Nanobody variants against 6-carboxy-5,6,7,8-tetrahydropterin synthase

The target is bacterial 6-carboxy-5,6,7,8-tetrahydropterin synthase: MYISTKRFTGYPCTHRQWRDEGHCRFVHGYSREFSFWFKAKTLDEKGWVMDFGGFKEFKTFLDDTFDHTFLANADDPELPLFEEMHKKGIVKLRVLESVGMEGTSKFLHQKMNEYLDKKTGGRVYCFRVETRENEKNSGLYEEDKSGFSAV

The starting nanobody, numbered sequentially along its chain, is: EVQLVESGGGVVQPGGSLRLSCAASGFTISDYLMYWYRQAAGIERELIASISRSGSTSYVDSVKGRFTISRDNSENTMYLQMNSLRAEDTGLYYCARPEDPLIVIYDRGLYWGQGTLVTVSS

The predicted pose of the binder on its target:
């Protein structure tokens, strides 16, 4: 089983945890970083798990989602206000089921594996994603897939 | 093909009630954040209610306590229960679905139904 990693950095975005009774209920921001761990049983003809040039479309998706955007929970009671702010050009609104680091990692795990299935026909699997909010804190999502376990 | 068909609009007196339906086809309604919008004559469409994939709801202040969004997954249909209707609730009501089940990117637009007309006559 071969493993490789890719990190994407420089994603300044804002969010809030609207259910939090403390400071996180206020809109605040981080420059988020995303790390991906890939598995493959075989290397390609160039001896790689994944060609790094094969992430151009995925990077465009990350840019559209996390570059200078405001991330709002799908259940945030202020969604109508946030849509109005978007219409007025005050925020670049993105709505997700979870905007925290762990939930973002799960979201990206699904999106990356949809991308890898398209690009590699199932040869490459992403088993771990880390979303880092700053030097101190991150959230991870990890899921094994049948046929990619170490045997 | 993705389709949304609104129904249940009509003429009602102030203080009355209506129930709007949004029948979905070509996709599973519970996989998406779903919206109700309304449009009064000469005004832009406004978001008035939403229901998330987990069933959590949100409302604009002008309809809170009067309107209730819900869905019936077995019928692949979303509803808007409108109570205590007022003249200012008159307008065309649309249901809408985002392009992607996991993220809403407002720059890409929404799938819309044809709308159903609600008239609250004094």
């Amino acid at each position: 089983m071969y493993i490789s990693t890719k990190r994407f950095t420089g994603y300044p975005c804002t969010h809030r945890q609207w259910r939090d009774e403390g400071h996180c209920r206020f809109v605040h921001g981080y420059s988020r970083e995303f790390s991906f761990w890939f598995k493959a049983k075989t290397l390609d003809e160039k001896g790689w798990v994944m060609d790094f040039g094969g992430f151009k479309e995925f990077k465009t998706f990350l840019d559209d989602t996390f570059d200078h955007t405001f991330l709002a929970n799908a259940d945030d009671p202020e969604l109508p206000l946030f849509e109005e702010m978007h219409k007025k050009g005050i925020v670049k609104l993105r709505v997700l089921e979870s905007v925290g680091m762990e939930g973002t990692s799960k979201f990206l795990h699904q999106k990356m594996n949809e991308y890898l299935d398209k690009k590699t026909g199932g040869r490459v699997y992403c088993f771990r994603v880390e979303t880092r909010e700053n030097e101190k804190n991150s959230g991870l999502y990890e899921e094994d897939k049948s046929g990619f376990s170490a045997v | 093909e993705v389709q949304l068909v609104e129904s249940g609009g009509g003429v009602v007196q102030p203080g009355g009630s209506l129930r709007l339906s949004c029948a979905a086809s070509g996709f599973t309604i519970s996989d998406y954040l779903m919206y109700w919008y309304r449009q009064a004559a000469g005004i832009e469409r406004e978001l008035i209610a939403s229901i998330s994939r987990s069933g959590s709801t949100s409302y604009v202040d002008s309809v809170k306590g009067r309107f209730t969004i819900s869905r019936d997954n077995s019928e692949n249909t979303m509803y808007l229960q409108m109570n205590s209707l007022r003249a200012e609730d008159t307008g065309l009501y649309y249901c809408a679905r985002p392009e992607d089940p996991l993220i809403v990117i407002y720059d890409r637009g929404l799938y819309w139904g044809q709308g159903t007309l609600v008239t609250v006559s004094s």

All structures and binding outcomes here are computed predictions, not measurements.

Round 1. Binder S58, in CDR2, rests against target P77. Would S58→T leave the nanobody binding any differently from the starting design?

Prediction: Yes, more strongly, and this variant becomes the incumbent. Threonine also reaches target L79 and P80, so its extra methyl group probably suits this nonpolar patch.

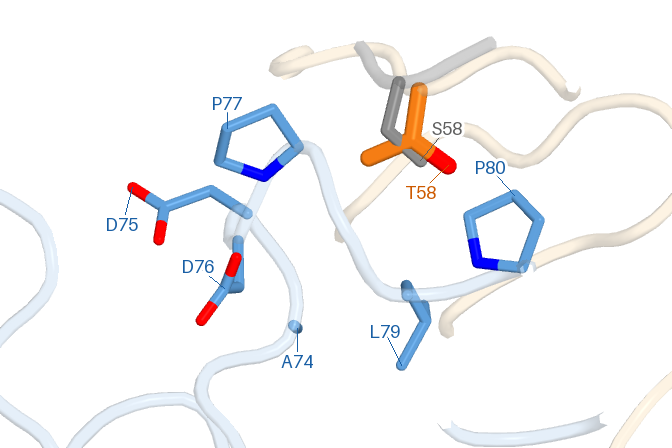
S58→T beside target P77, L79 and P80, with the old side chain gray, the new one orange and target residues blue. The close-ups each come from a single predicted structure, whose polar contacts are dashed; the description keeps to bonds found in a majority of the models.

Round 2. Binder R53 touches target E97, T58 meets the P77 patch, and I103 in CDR3 nestles among target T65, R94, L96 and F107. Where does R53→H + T58→Y + I103→S belong: stronger binder, weaker binder or no change?

Prediction: Much weaker binder, with no reliable bound structure. Lost hydrophobic packing at 103 or crowding at 58 could be responsible.

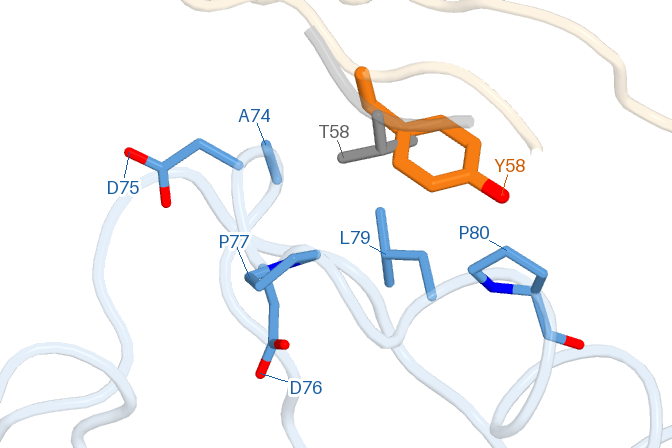
T58→Y beside target P77, L79 and P80.

Round 3. Binder T58 meets the P77 patch, L102 touches target F107, Q110 and K111, and Y106 touches target E83, H86, L93 and V95. Does T58→S + L102→F + Y106→F outperform the incumbent?

Prediction: No, it underperforms by far. F106 keeps the same partners, but S58 loses target L79 and P80, and F102 loses target K111. Undoing round 1 probably contributes, and a ring may fit poorly at 102.

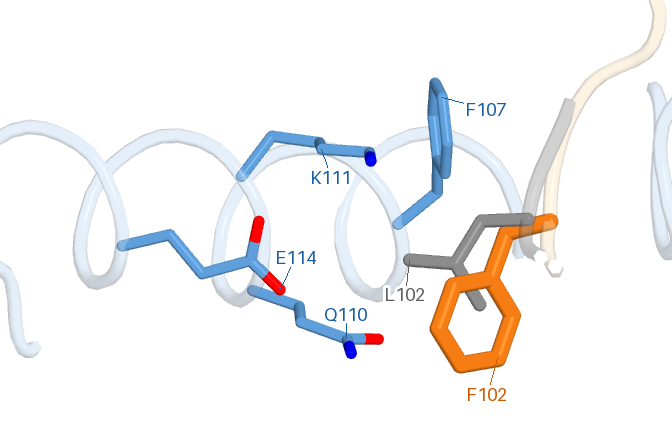
L102→F beside target F107, Q110 and K111.

Round 4. Binder S52 in CDR2 touches target A74, T58 the P77 patch, and I103 the pocket around target L96. Is the interaction likely to be reinforced by S52→H + T58→S + I103→L?

Prediction: Yes, likely reinforced, and all three carry forward. H52 adds contact with target D75 and a hydrogen bond to target E97. L103 fills the same pocket, while S58 gives up target L79. Histidine's longer polar reach may explain the gain, though leucine could also fit better.

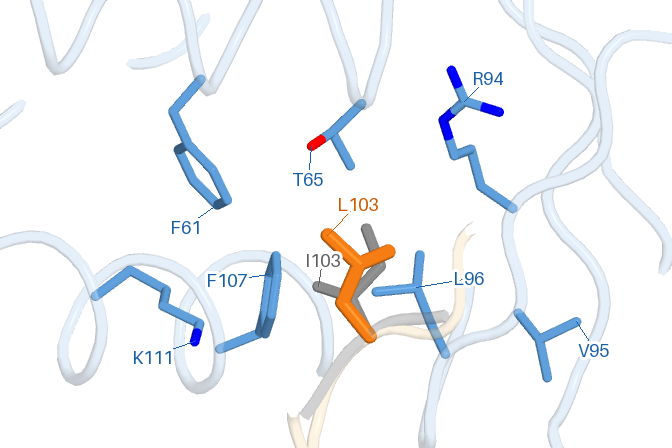
I103→L among target T65, R94, L96 and F107.

Round 5. Binder S50 grazes target L79, I105 lies against target R94, and R108 forms a salt bridge with target D64 close to that same R94. How does binding shift, if at all, with S50→F + I105→L + R108→L?

Prediction: It shifts sharply downward. F50 meets target D75 and L79 and L105 keeps its partner, but the D64 bridge goes, along with some packing elsewhere. The lost charge pair or the bulk at 50 may be the cause.

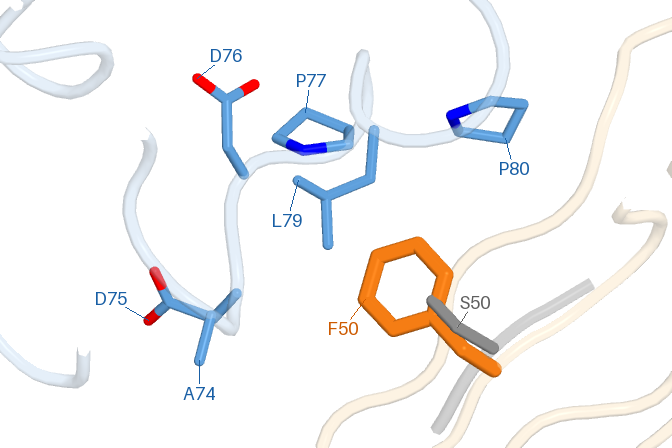
S50→F beside target D75 and L79.

Round 6. Binder T57 and Y59 only brush the P77 patch, while D100 forms a salt bridge with target K111. Does T57→L + Y59→L + D100→W weaken or strengthen the association?

Prediction: It weakens it greatly, leaving no trustworthy model of the complex. Replacing the lysine's acidic partner with a bulky neutral ring is a plausible cause, though it is not tested alone.

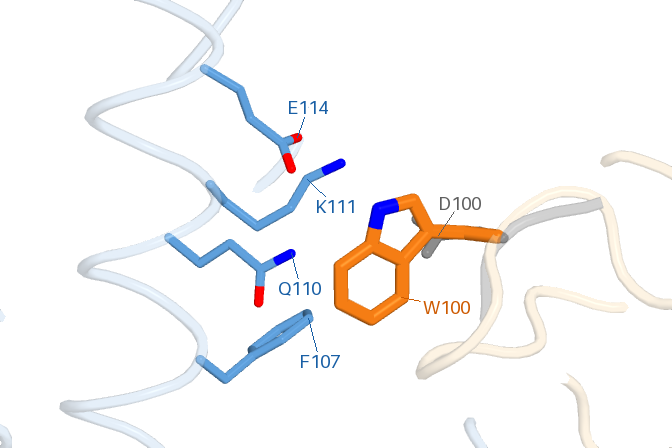
D100→W beside target F107, Q110 and K111.

Round 7. Binder H52 hydrogen-bonds to target E97, S58 touches target P77 and P80, and Y106 now leans on target E83. Would H52→S + S58→A + Y106→V bind any differently from the incumbent?

Prediction: No, essentially no differently, so the incumbent stays. S52 hydrogen-bonds to target D75 instead, as does binder S54. A58 keeps both prolines, and V106 adds target H86 and L93. These gains may offset the lost histidine.

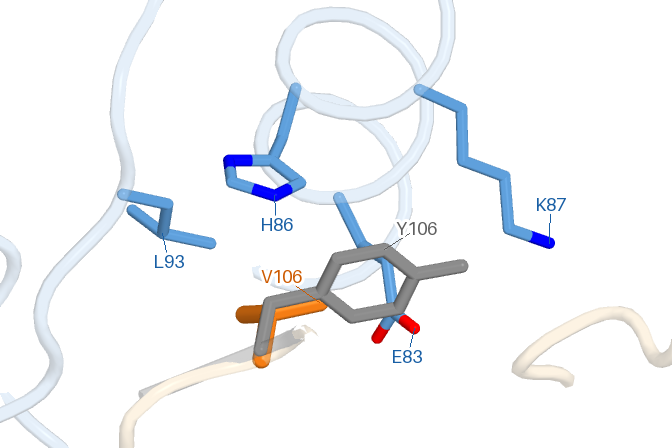
Y106→V beside target E83, H86 and L93.

Round 8. Binder L33 in CDR1 touches target A74, R53 pairs with target E97, and L102 lies along the target helix bearing F107. Is L33→F + R53→K + L102→F a stronger binder, a weaker binder or no change?

Prediction: A much weaker binder. It cannot be placed with confidence, so contacts offer no explanation, although the two added rings may be hard to accommodate.

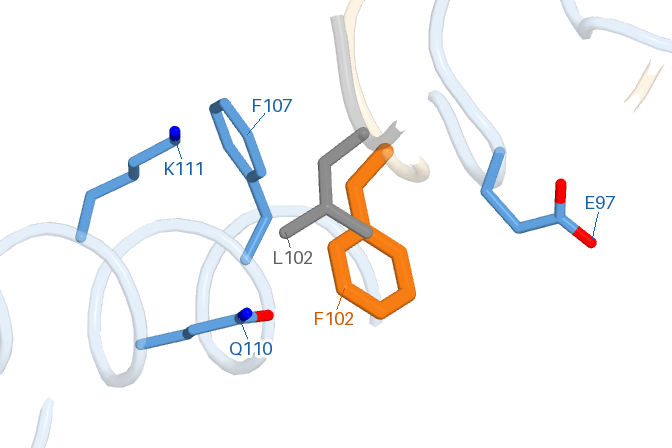
L102→F with target F107, Q110 and K111.

Round 9. Binder H52 and R53 both engage target E97, and Y106 touches target E83. Does H52→T + R53→K + Y106→F outperform the incumbent?

Prediction: No, it underperforms. K53 preserves the salt bridge and F106 adds target L79, L93 and V95, but T52 loses the hydrogen bond to E97. Unlike serine in round 7, it finds no replacement bond, which may account for the decline.

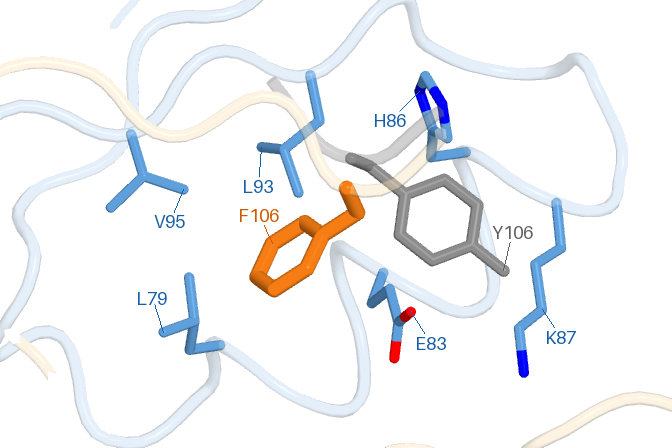
Y106→F among target L79, E83, L93 and V95.

Round 10. Binder T57 skims target P77, Y106 touches target E83, and D107 hardly reaches target H86. Is the interaction likely to be reinforced by T57→L + Y106→V + D107→N?

Prediction: Yes, likely reinforced, making this the incumbent. V106 adds target H86 and L93, while L57 stays peripheral and N107 has no lasting partner. Better nonpolar packing at 106 is a reasonable guess, but its share is not isolated.

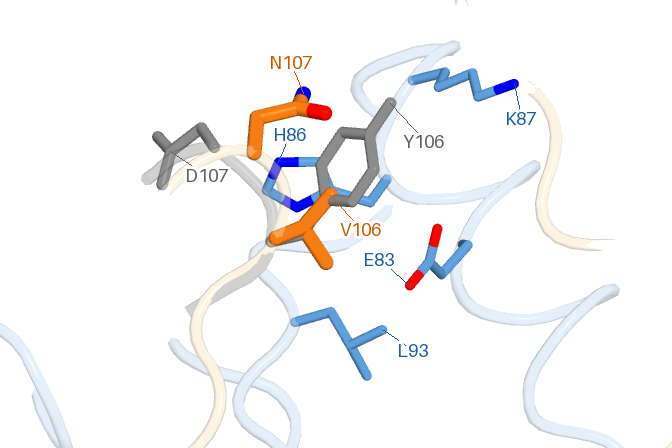
Y106→V + D107→N beside target E83, H86 and L93.

Round 11. Binder N107 makes no stable contact with the target. How does binding shift, if at all, with N107→D?

Prediction: It doesn't shift appreciably, and the incumbent stays. Aspartate gains a hydrogen bond to target H86, which perhaps only repays the cost of shedding water.

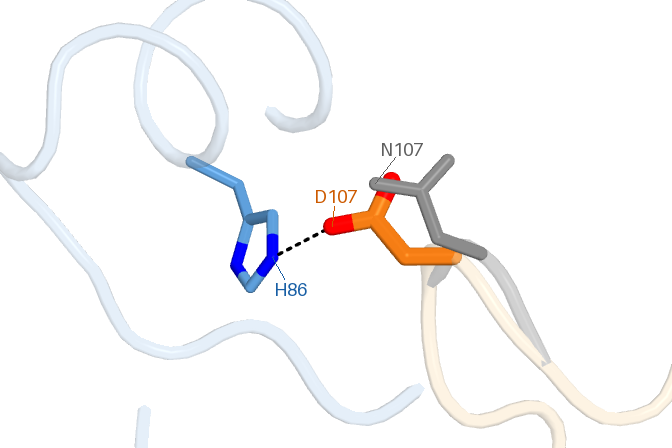
N107→D beside target H86.

Round 12. Binder V106 touches target E83, H86 and L93, while N107 and L110, also in CDR3, lack regular target partners. Does V106→F + N107→D + L110→G weaken or strengthen the association?

Prediction: It strengthens it, and all three are kept. F106 trades target H86 for V95, D107 bonds to that histidine, and binder Y37 lets go of target E83. Since N107→D alone is neutral, the gain probably involves the ring's hydrophobic packing or an effect of glycine on loop shape, as G110 has no lasting target contact.

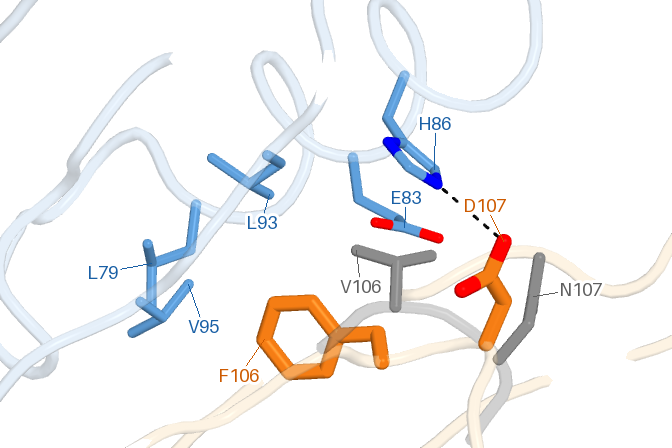
V106→F + N107→D among target E83, H86, L93 and V95.

Round 13. In the binder's CDR2, S50 grazes target L79, S56 touches target D75, and S58 meets target P77 and P80. Would S50→R + S56→G + S58→D bind any differently from the incumbent?

Prediction: Yes, far more weakly. R50 gains a salt bridge to target E83, but positions 56 and 58 disengage and binder R45 loses its backbone hydrogen bond to target K87. Aspartate probably suits the prolines poorly, especially with acidic target residues nearby.

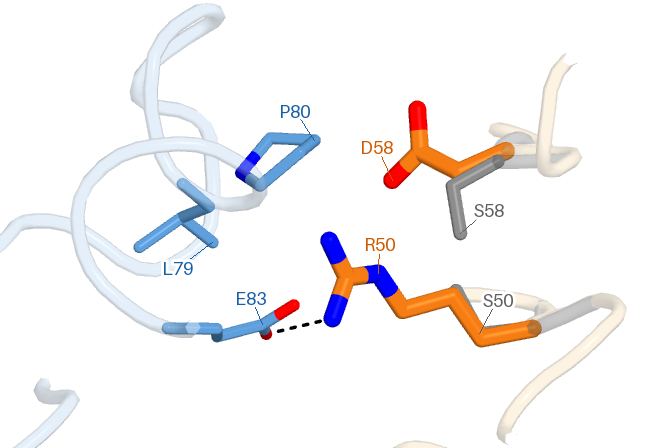
S58→D + S50→R near target L79, P80 and E83, with the old binder laid onto the new pose.

Round 14. Binder Y59 brushes the P77 patch, D100 pairs with target K111, and L102 touches target F107 and Q110. Which bin fits Y59→D + D100→P + L102→I: stronger binder, weaker binder or no change?

Prediction: Weaker binder. D59 stays marginal, the K111 bridge disappears, and I102 moves over to target T65 and R94. Proline removes a charge and may also reshape CDR3.

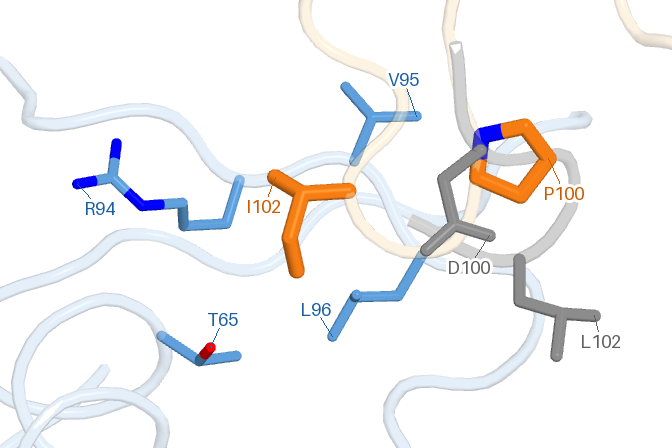
L102→I + D100→P near target T65 and R94, with the old binder laid onto the new pose.

Round 15. Binder H52 bonds to target E97, L103 fills the pocket around target L96, and F106 touches target E83, L93 and V95. Does H52→S + L103→I + F106→Y outperform the incumbent?

Prediction: No, it underperforms by a wide margin. Positions 103 and 106 keep their partners, but target E97 loses both its hydrogen bond from position 52 and its salt bridge with binder R53. That double loss is a likely contributor.

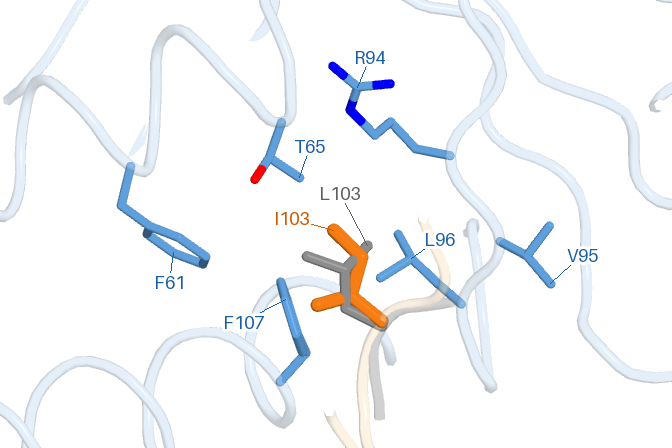
L103→I among target T65, R94, L96 and F107.

Round 16. Binder R53 pairs with target E97, S58 meets target P77 and P80, and F106 touches target E83, L93 and V95. Is the interaction likely to be reinforced by R53→Y + S58→F + F106→N?

Prediction: No, likely undermined severely, with no dependable binding pose. A lost charge, added bulk at 58 and a polar group facing hydrophobic residues could each play a part.

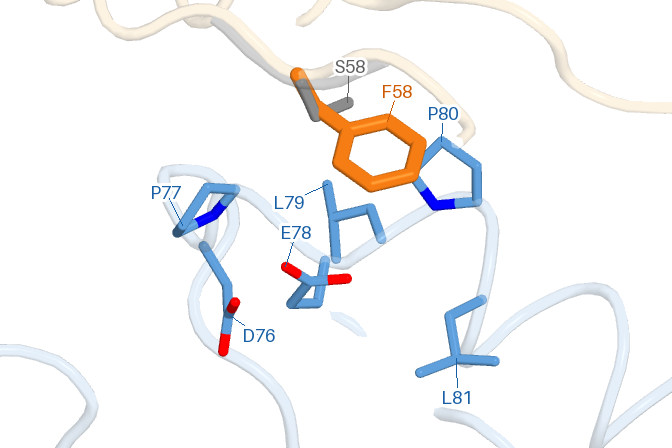
S58→F near target P77, L79 and P80, with the variant laid onto the earlier design's pose.

The round 12 variant ranks highest, with a confidently modelled interface and far better predicted binding than the start. It carries S52→H + T57→L + I103→L + Y106→F + L110→G.

Its sequence is: EVQLVESGGGVVQPGGSLRLSCAASGFTISDYLMYWYRQAAGIERELIASIHRSGSLSYVDSVKGRFTISRDNSENTMYLQMNSLRAEDTGLYYCARPEDPLLVIFDRGGYWGQGTLVTVSS

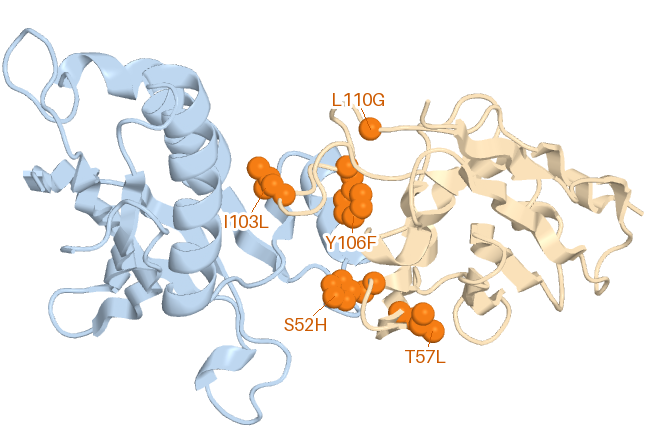
The whole final complex, target pale blue and binder pale orange, with side chains that differ from the start as orange spheres.

What does this target want from a binder?

The predictions favor a hydrophobic CDR3 along the target's L93 to L96 strand. Binder V104 pairs backbone to backbone with target V95, leucines at 102 and 103 meet target F107, and phenylalanine or valine at 106 covers target L93. On either side, binder D100 and R108 supply opposite charges for target K111 and D64. Aspartate and asparagine do about equally well at binder position 107.

In CDR2, they favor histidine at 52 and arginine at 53 facing target E97, and a small neutral residue at 58 against target P77 and P80. Threonine beats serine there in the only direct comparison. Framework residues R45 and L47 add support along the target helix running from L79 to K87.

The predictions disfavor variants with rings or a negative charge at 58, bulk at 50, phenylalanine at 102, small polar residues at 103 or 106, or no charge at 100 or 108. Each of these appears only alongside other mutations, so the individual penalties remain inferences.